# Designing a minibinder against an SDR family oxidoreductase

The target is an NAD(P)-dependent oxidoreductase of the SDR family from Pseudomonadota, possibly just one domain of it.

Target sequence: MSQTMTTSPQHDLPFAGRVAIVTGAASGIGLATVELLHAQGARIVAVGRGDNVKALARDSIVPLVADVAQEASAARAVDTALSEFGQLDILVNNAVSSSTALGRDEP

Starting minibinder, 92 residues: MKYRDLEGNEYEAELISRRVDEDEIRVEFRLPGGNFLDIIYDKKTKILTLNIITKEGILQIIAKPESDPFSVLYILFGLSEEEFKKLKKLFE

The site combines a target strand around L91 to N94, a helix carrying I29, L36 and Q40, and a loop holding P14 and F15. The binder pairs its sixth strand with the target's strand and sets a helix alongside. All structures and outcomes here are computed, and none has been tested by experiment. Each mutant is compared with the current lead, initially the starting design.

## 1. L6F and S71E

Binder L6 rests against target L36, while binder S71 grazes target F15 and R18. What do L6->F and S71->E do?

Prediction: Computed binding is essentially unchanged, and neither replacement is kept. F6 reaches target Q40 as well as L36, and E71 forms a salt bridge with target R18. Extra contacts need not bring a gain.

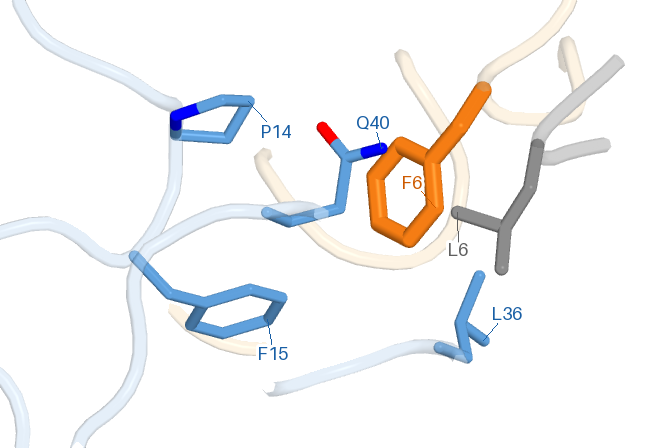
L6->F near target P14, F15, L36 and Q40, with the old side chain gray, the new one orange and target residues blue. Here and below, any dashes link polar atoms that lie close in one sampled model; only those that persist from model to model count as bonds in the text.

## 2. Q60I, I61V and S71F

Binder Q60 bonds to target N93 through both backbone and side chain, binder I61 touches target V92, and S71 skims the target. How do Q60->I, I61->V and S71->F fare?

Prediction: The mutant comes out behind in the prediction, with no reliable placement on the target. Isoleucine cannot make glutamine's side-chain hydrogen bond, which is one possible cause.

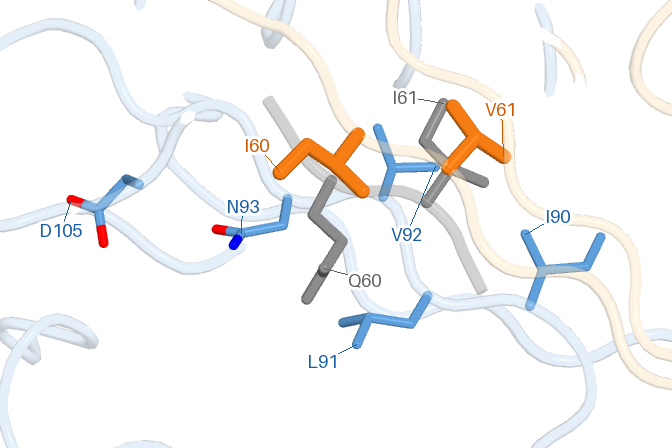
Q60->I and I61->V beside target I90, L91, V92 and N93.

## 3. I58M and Q60M

Binder I58 and Q60 pair with the backbone of target A95 and N93. What follows from I58->M and Q60->M?

Prediction: Predicted affinity falls, and again the binding arrangement is uncertain. Both mutants with a nonpolar residue 60 lose ground, suggesting that target N93 prefers a polar partner.

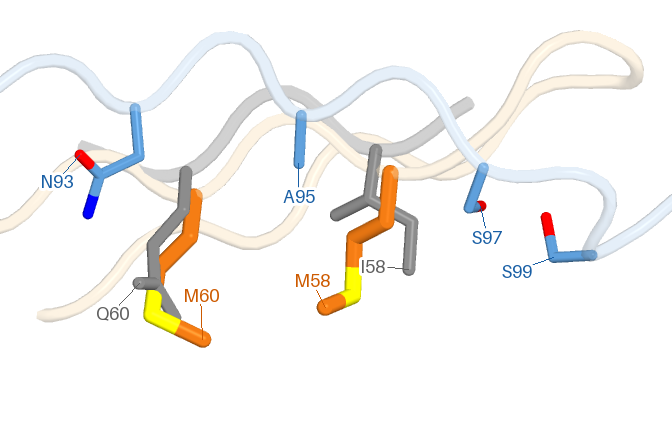
I58->M and Q60->M, overlaid on the earlier pose, near target N93, A95 and S97.

## 4. L59F and V72I

Binder L59 sits among target I29, V92 and N94, and binder V72 meets target F15. What happens with L59->F and V72->I?

Prediction: Computed binding goes up sharply, making this the current lead. F59 additionally reaches target T33, and I72 reaches target I90. The binder shifts, bringing its Y3, L6 and Y11 against the target loop at L102 and G103, where Y3 hydrogen-bonds to the L102 backbone. The larger side chains probably fill hydrophobic space better, though their contributions cannot be separated.

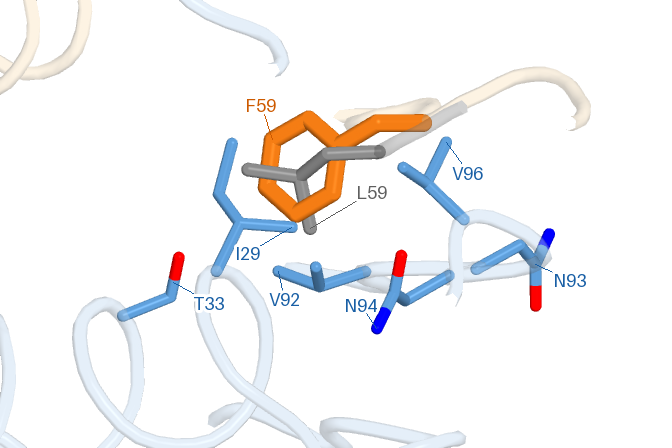
L59->F among target I29, T33, V92 and N94.

## 5. I58V, F59L and E66D

Binder I58 pairs with target A95, F59 lies between the target's helix and strand, and binder E66's backbone bonds to target R18. Where do I58->V, F59->L and E66->D take the design?

Prediction: The modelled interface deteriorates badly. V58 retains the pairing and D66 gains a salt bridge with target R18, but L59 misses target T33, and the shifted binder loses contacts with target L102 and G103. The ring may help position the whole binder.

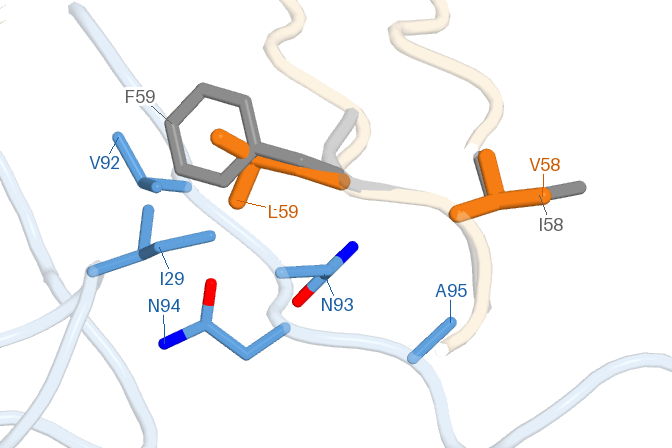
F59->L and I58->V near target I29, V92, N94 and A95.

## 6. D68N and S71E

Binder D68 only brushes target F15, and binder S71 now lies against it. What is the effect of D68->N with S71->E?

Prediction: The pair is expected to enhance affinity and joins the current lead. N68 remains peripheral, while E71 covers target P14 as well as F15, without mutant 1's salt bridge. Glutamate's longer carbon chain may suit these rings, or removing the charge at 68 may help.

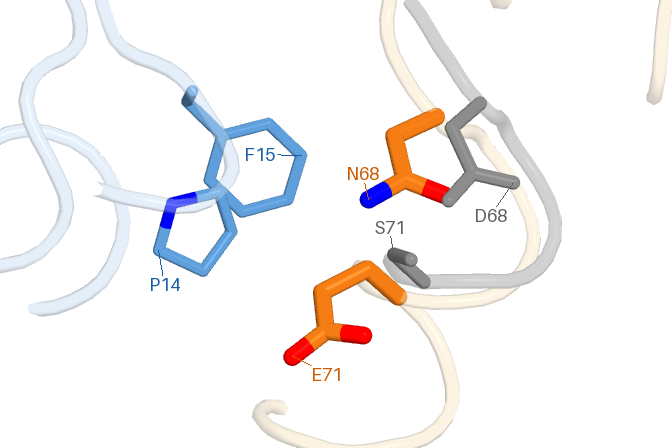
S71->E and D68->N beside target P14 and F15.

## 7. E7Q, F59M and A63L

Binder E7 grazes target S99, F59 touches target I29, T33, V92 and N94, and binder A63 skims target D89 and I90. How do E7->Q, F59->M and A63->L compare?

Prediction: Predicted affinity falls steeply. M59 keeps the same neighbours and L63 meets target I90, but Q7 disengages, and binder Y3 and L6 slip off target L102. Reaching T33 is apparently insufficient; the flat, rigid ring may matter.

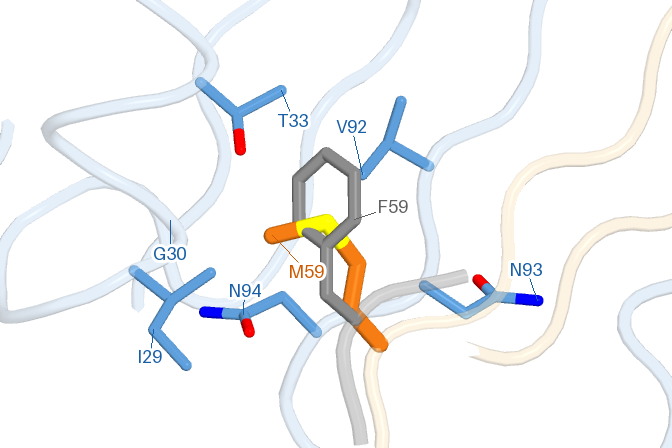
F59->M among target I29, T33, V92 and N94.

## 8. F29Y, P32A and F59L

Binder F29 makes no lasting target contact, binder P32 brushes target G103, and F59 spans the target's helix and strand. What about F29->Y, P32->A and F59->L?

Prediction: Computed binding goes down a long way. Binder Y29 and A32 sit clear of the target, L59 lacks the contact with target T33, and binder Y3 releases target L102. The resemblance to mutant 5 casts suspicion on leucine at 59.

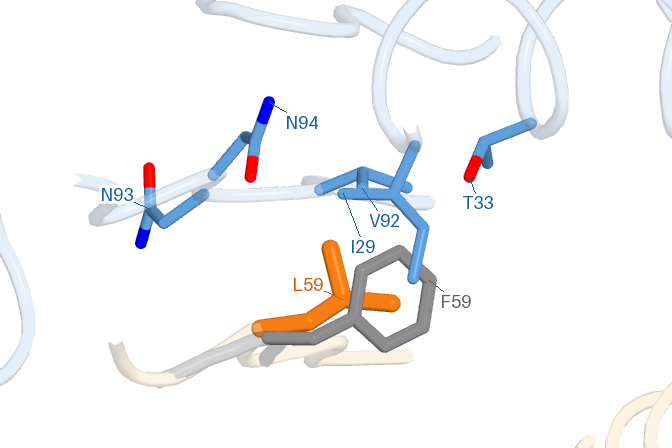
F59->L near target I29, T33, V92 and N94.

## 9. F59T and F77K

Binder F77 touches target L102, and F59 occupies its site beside target I29 and V92. What comes of F59->T and F77->K?

Prediction: This mutant comes out far behind in the prediction. T59 hydrogen-bonds to target N94 but gives up T33 and V92. K77 makes no stable contact, and binder Y3 and L6 leave target L102. Polar groups seem poor substitutes on these greasy surfaces.

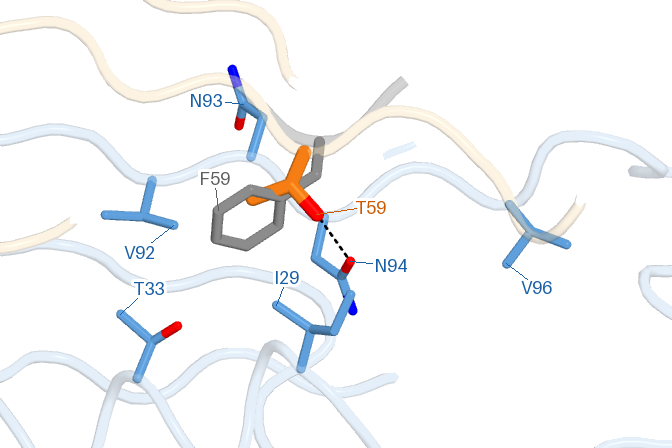
F59->T near target I29, T33, V92 and N94.

## 10. Y3L and I62R

Binder Y3 lies against target L102 and bonds to its backbone, while binder I62 pairs with target L91. What do Y3->L and I62->R bring?

Prediction: The modelled interface deteriorates greatly. R62 preserves the pairing, but L3 detaches, and other contacts with target A101 to G103 vanish as the binder moves. Leucine offers neither ring nor hydroxyl, which may release that loop.

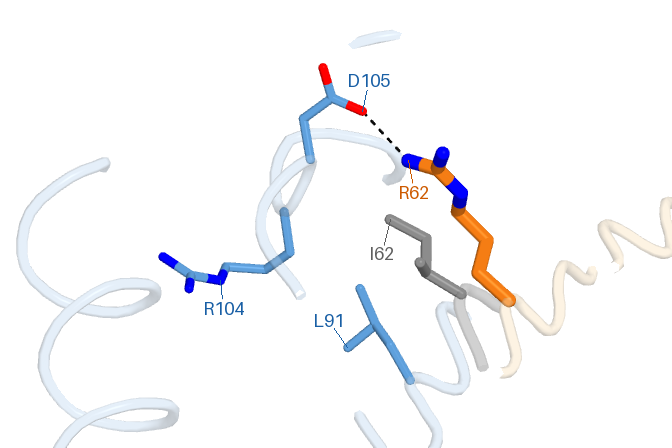
I62->R with target L91, R104 and D105.

## 11. K2R, Y11H and P32A

Binder K2 has no regular target partner, binder Y11 contacts target G103 and R104, and binder P32 grazes G103. How does the design respond to K2->R, Y11->H and P32->A?

Prediction: Predicted affinity rises, and all three enter the current lead. R2 stays unengaged, while binder H11 and A32 lightly touch target L102 to R104. Binder L6 gains target S99, and binder E56 and N68 bond to the backbone of target S98 and P14. Smaller side chains may let the loop settle, although P32->A also appeared in mutant 8 and is no guarantee.

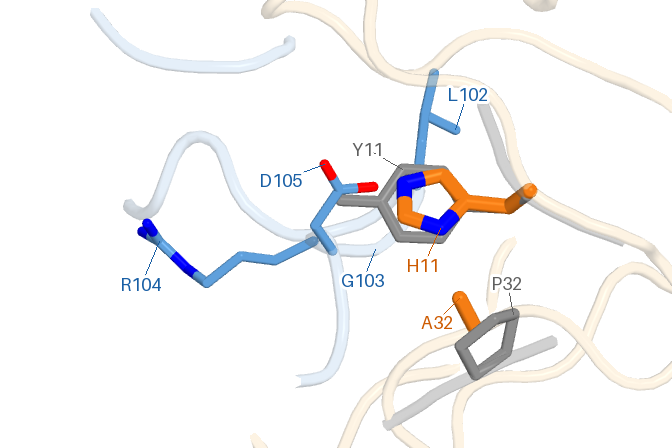
Y11->H and P32->A beside target L102, G103 and R104.

## 12. Q60E, E71S and I75E

Binder Q60 bonds to target N93, E71 covers target P14 and F15, and binder I75 meets target F15, L36 and Q40. What results from Q60->E, E71->S and I75->E?

Prediction: Computed binding goes down heavily. E60 keeps its hydrogen bonds, but S71 makes only faint contact, E75 trades target L36 for P14, and binder Y3 and D5 lose target L102. Placing a charge on this hydrophobic patch is plausibly costly.

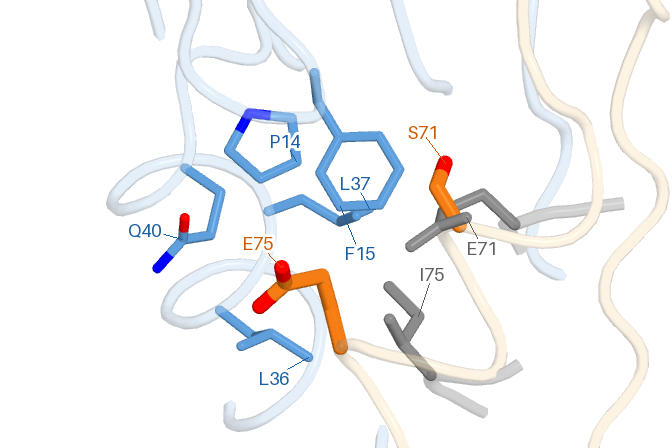
I75->E and E71->S near target P14, F15, L36 and Q40.

## 13. D5E, I52V and N68G

Binder D5 touches target L102, I52 touches target A101, and N68 bonds to the target's P14 backbone. How do D5->E, I52->V and N68->G perform?

Prediction: They are expected to reduce affinity. E5 and V52 disengage, G68 only brushes target F15, and binder Y3 loses target L102. The shifted binder gains contacts with target L37, I90 and L91, which apparently do not compensate.

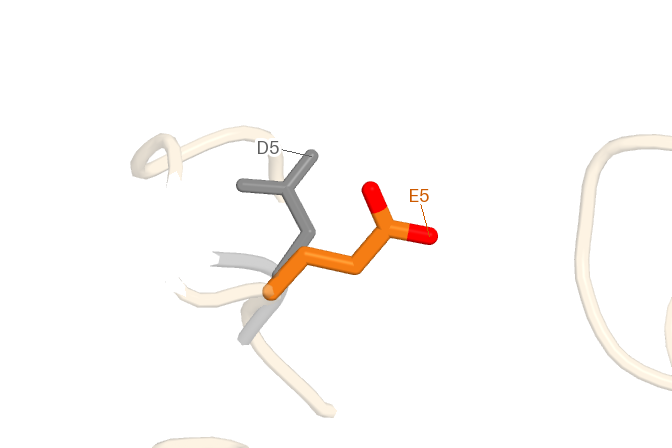
D5->E, with no target residue close enough to draw.

## 14. T54S, Q60E and S67D

Binder T54 contacts target A101, Q60 bonds to target N93, and binder S67 lies against target R18 and I90. What changes with T54->S, Q60->E and S67->D?

Prediction: Predicted affinity falls substantially. E60 again keeps its bonds, but S54 and D67 lose their partners, and binder Y3 and D5 leave target L102. Threonine's methyl group may help hold the loop; the added charges could also contribute.

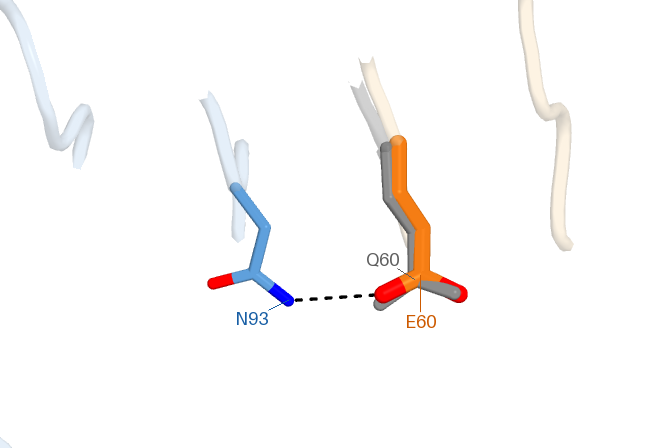
Q60->E beside target N93.

## 15. Y3F and A32S

Binder Y3 bonds to the backbone of target L102, and binder A32 skims target L102 to R104. What do Y3->F and A32->S, removing one hydroxyl and adding another, do?

Prediction: The modelled interface deteriorates severely. Neither new residue holds the target, and binder D5 and L6 also lose target L102, despite new contacts elsewhere. Together with mutant 10, this suggests that tyrosine's hydroxyl helps secure the loop.

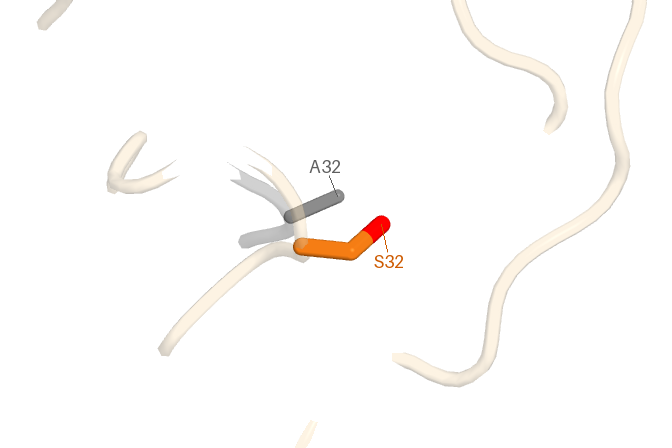
A32->S, with no target residue near enough to show.

## 16. A32G and E71S

Binder A32 lightly touches the target's L102 loop, and binder E71 covers target P14 and F15. How do A32->G and E71->S turn out?

Prediction: The mutant comes out far behind in the prediction. G32 loses contact, S71 retains only target F15, and binder Y3 and D5 release target L102. Glycine may loosen its strand, while serine offers less packing surface.

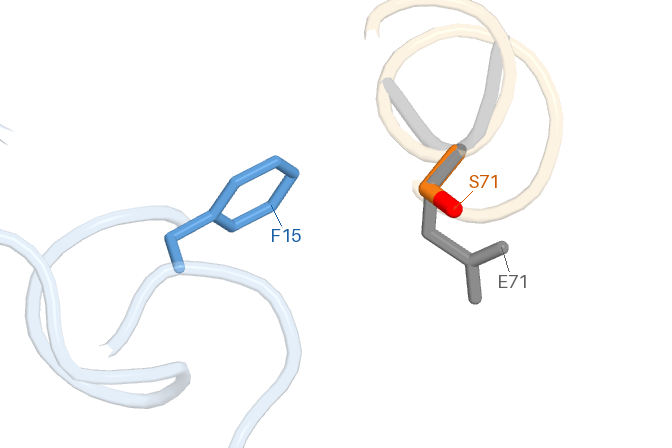
E71->S beside target F15.

## What this target wants

Mutant 11 is the best design overall, with computed binding far above the start and a confidently modelled interface. It carries K2->R, Y11->H, P32->A, L59->F, D68->N, S71->E and V72->I.

Final sequence: MRYRDLEGNEHEAELISRRVDEDEIRVEFRLAGGNFLDIIYDKKTKILTLNIITKEGIFQIIAKPESNPFEILYILFGLSEEEFKKLKKLFE

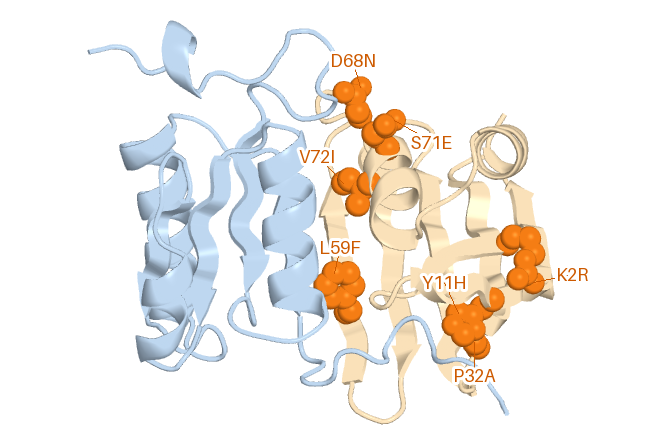
The final complex, with the target pale blue, the binder pale orange and side chains that differ from the start as orange spheres.

The predictions favor backbone pairing between binder residues 58, 60, 62 and 64 and target A95, N93, L91 and D89. Along that stretch they prefer phenylalanine at 59, against target I29, T33, V92 and N94, and neutral, polar glutamine at 60. Around target P14 and F15, they favor asparagine at binder 68, glutamate at 71 and isoleucines at 72 and 75.

They also favor holding the target loop from S98 to R104. Binder Y3 supplies a ring and a hydrogen bond, supported by D5, L6, I52, T54, E56 and F77, with alanine at 32 nearby. Losing Y3's contact with target L102 is the most common feature of the setbacks.

The predictions argue against smaller or more flexible residues at binder 59, removing the hydroxyl at 3, serine at 71, and new charges at 60, 75 or 77. Because every mutant combines replacements, each of these preferences remains an inference.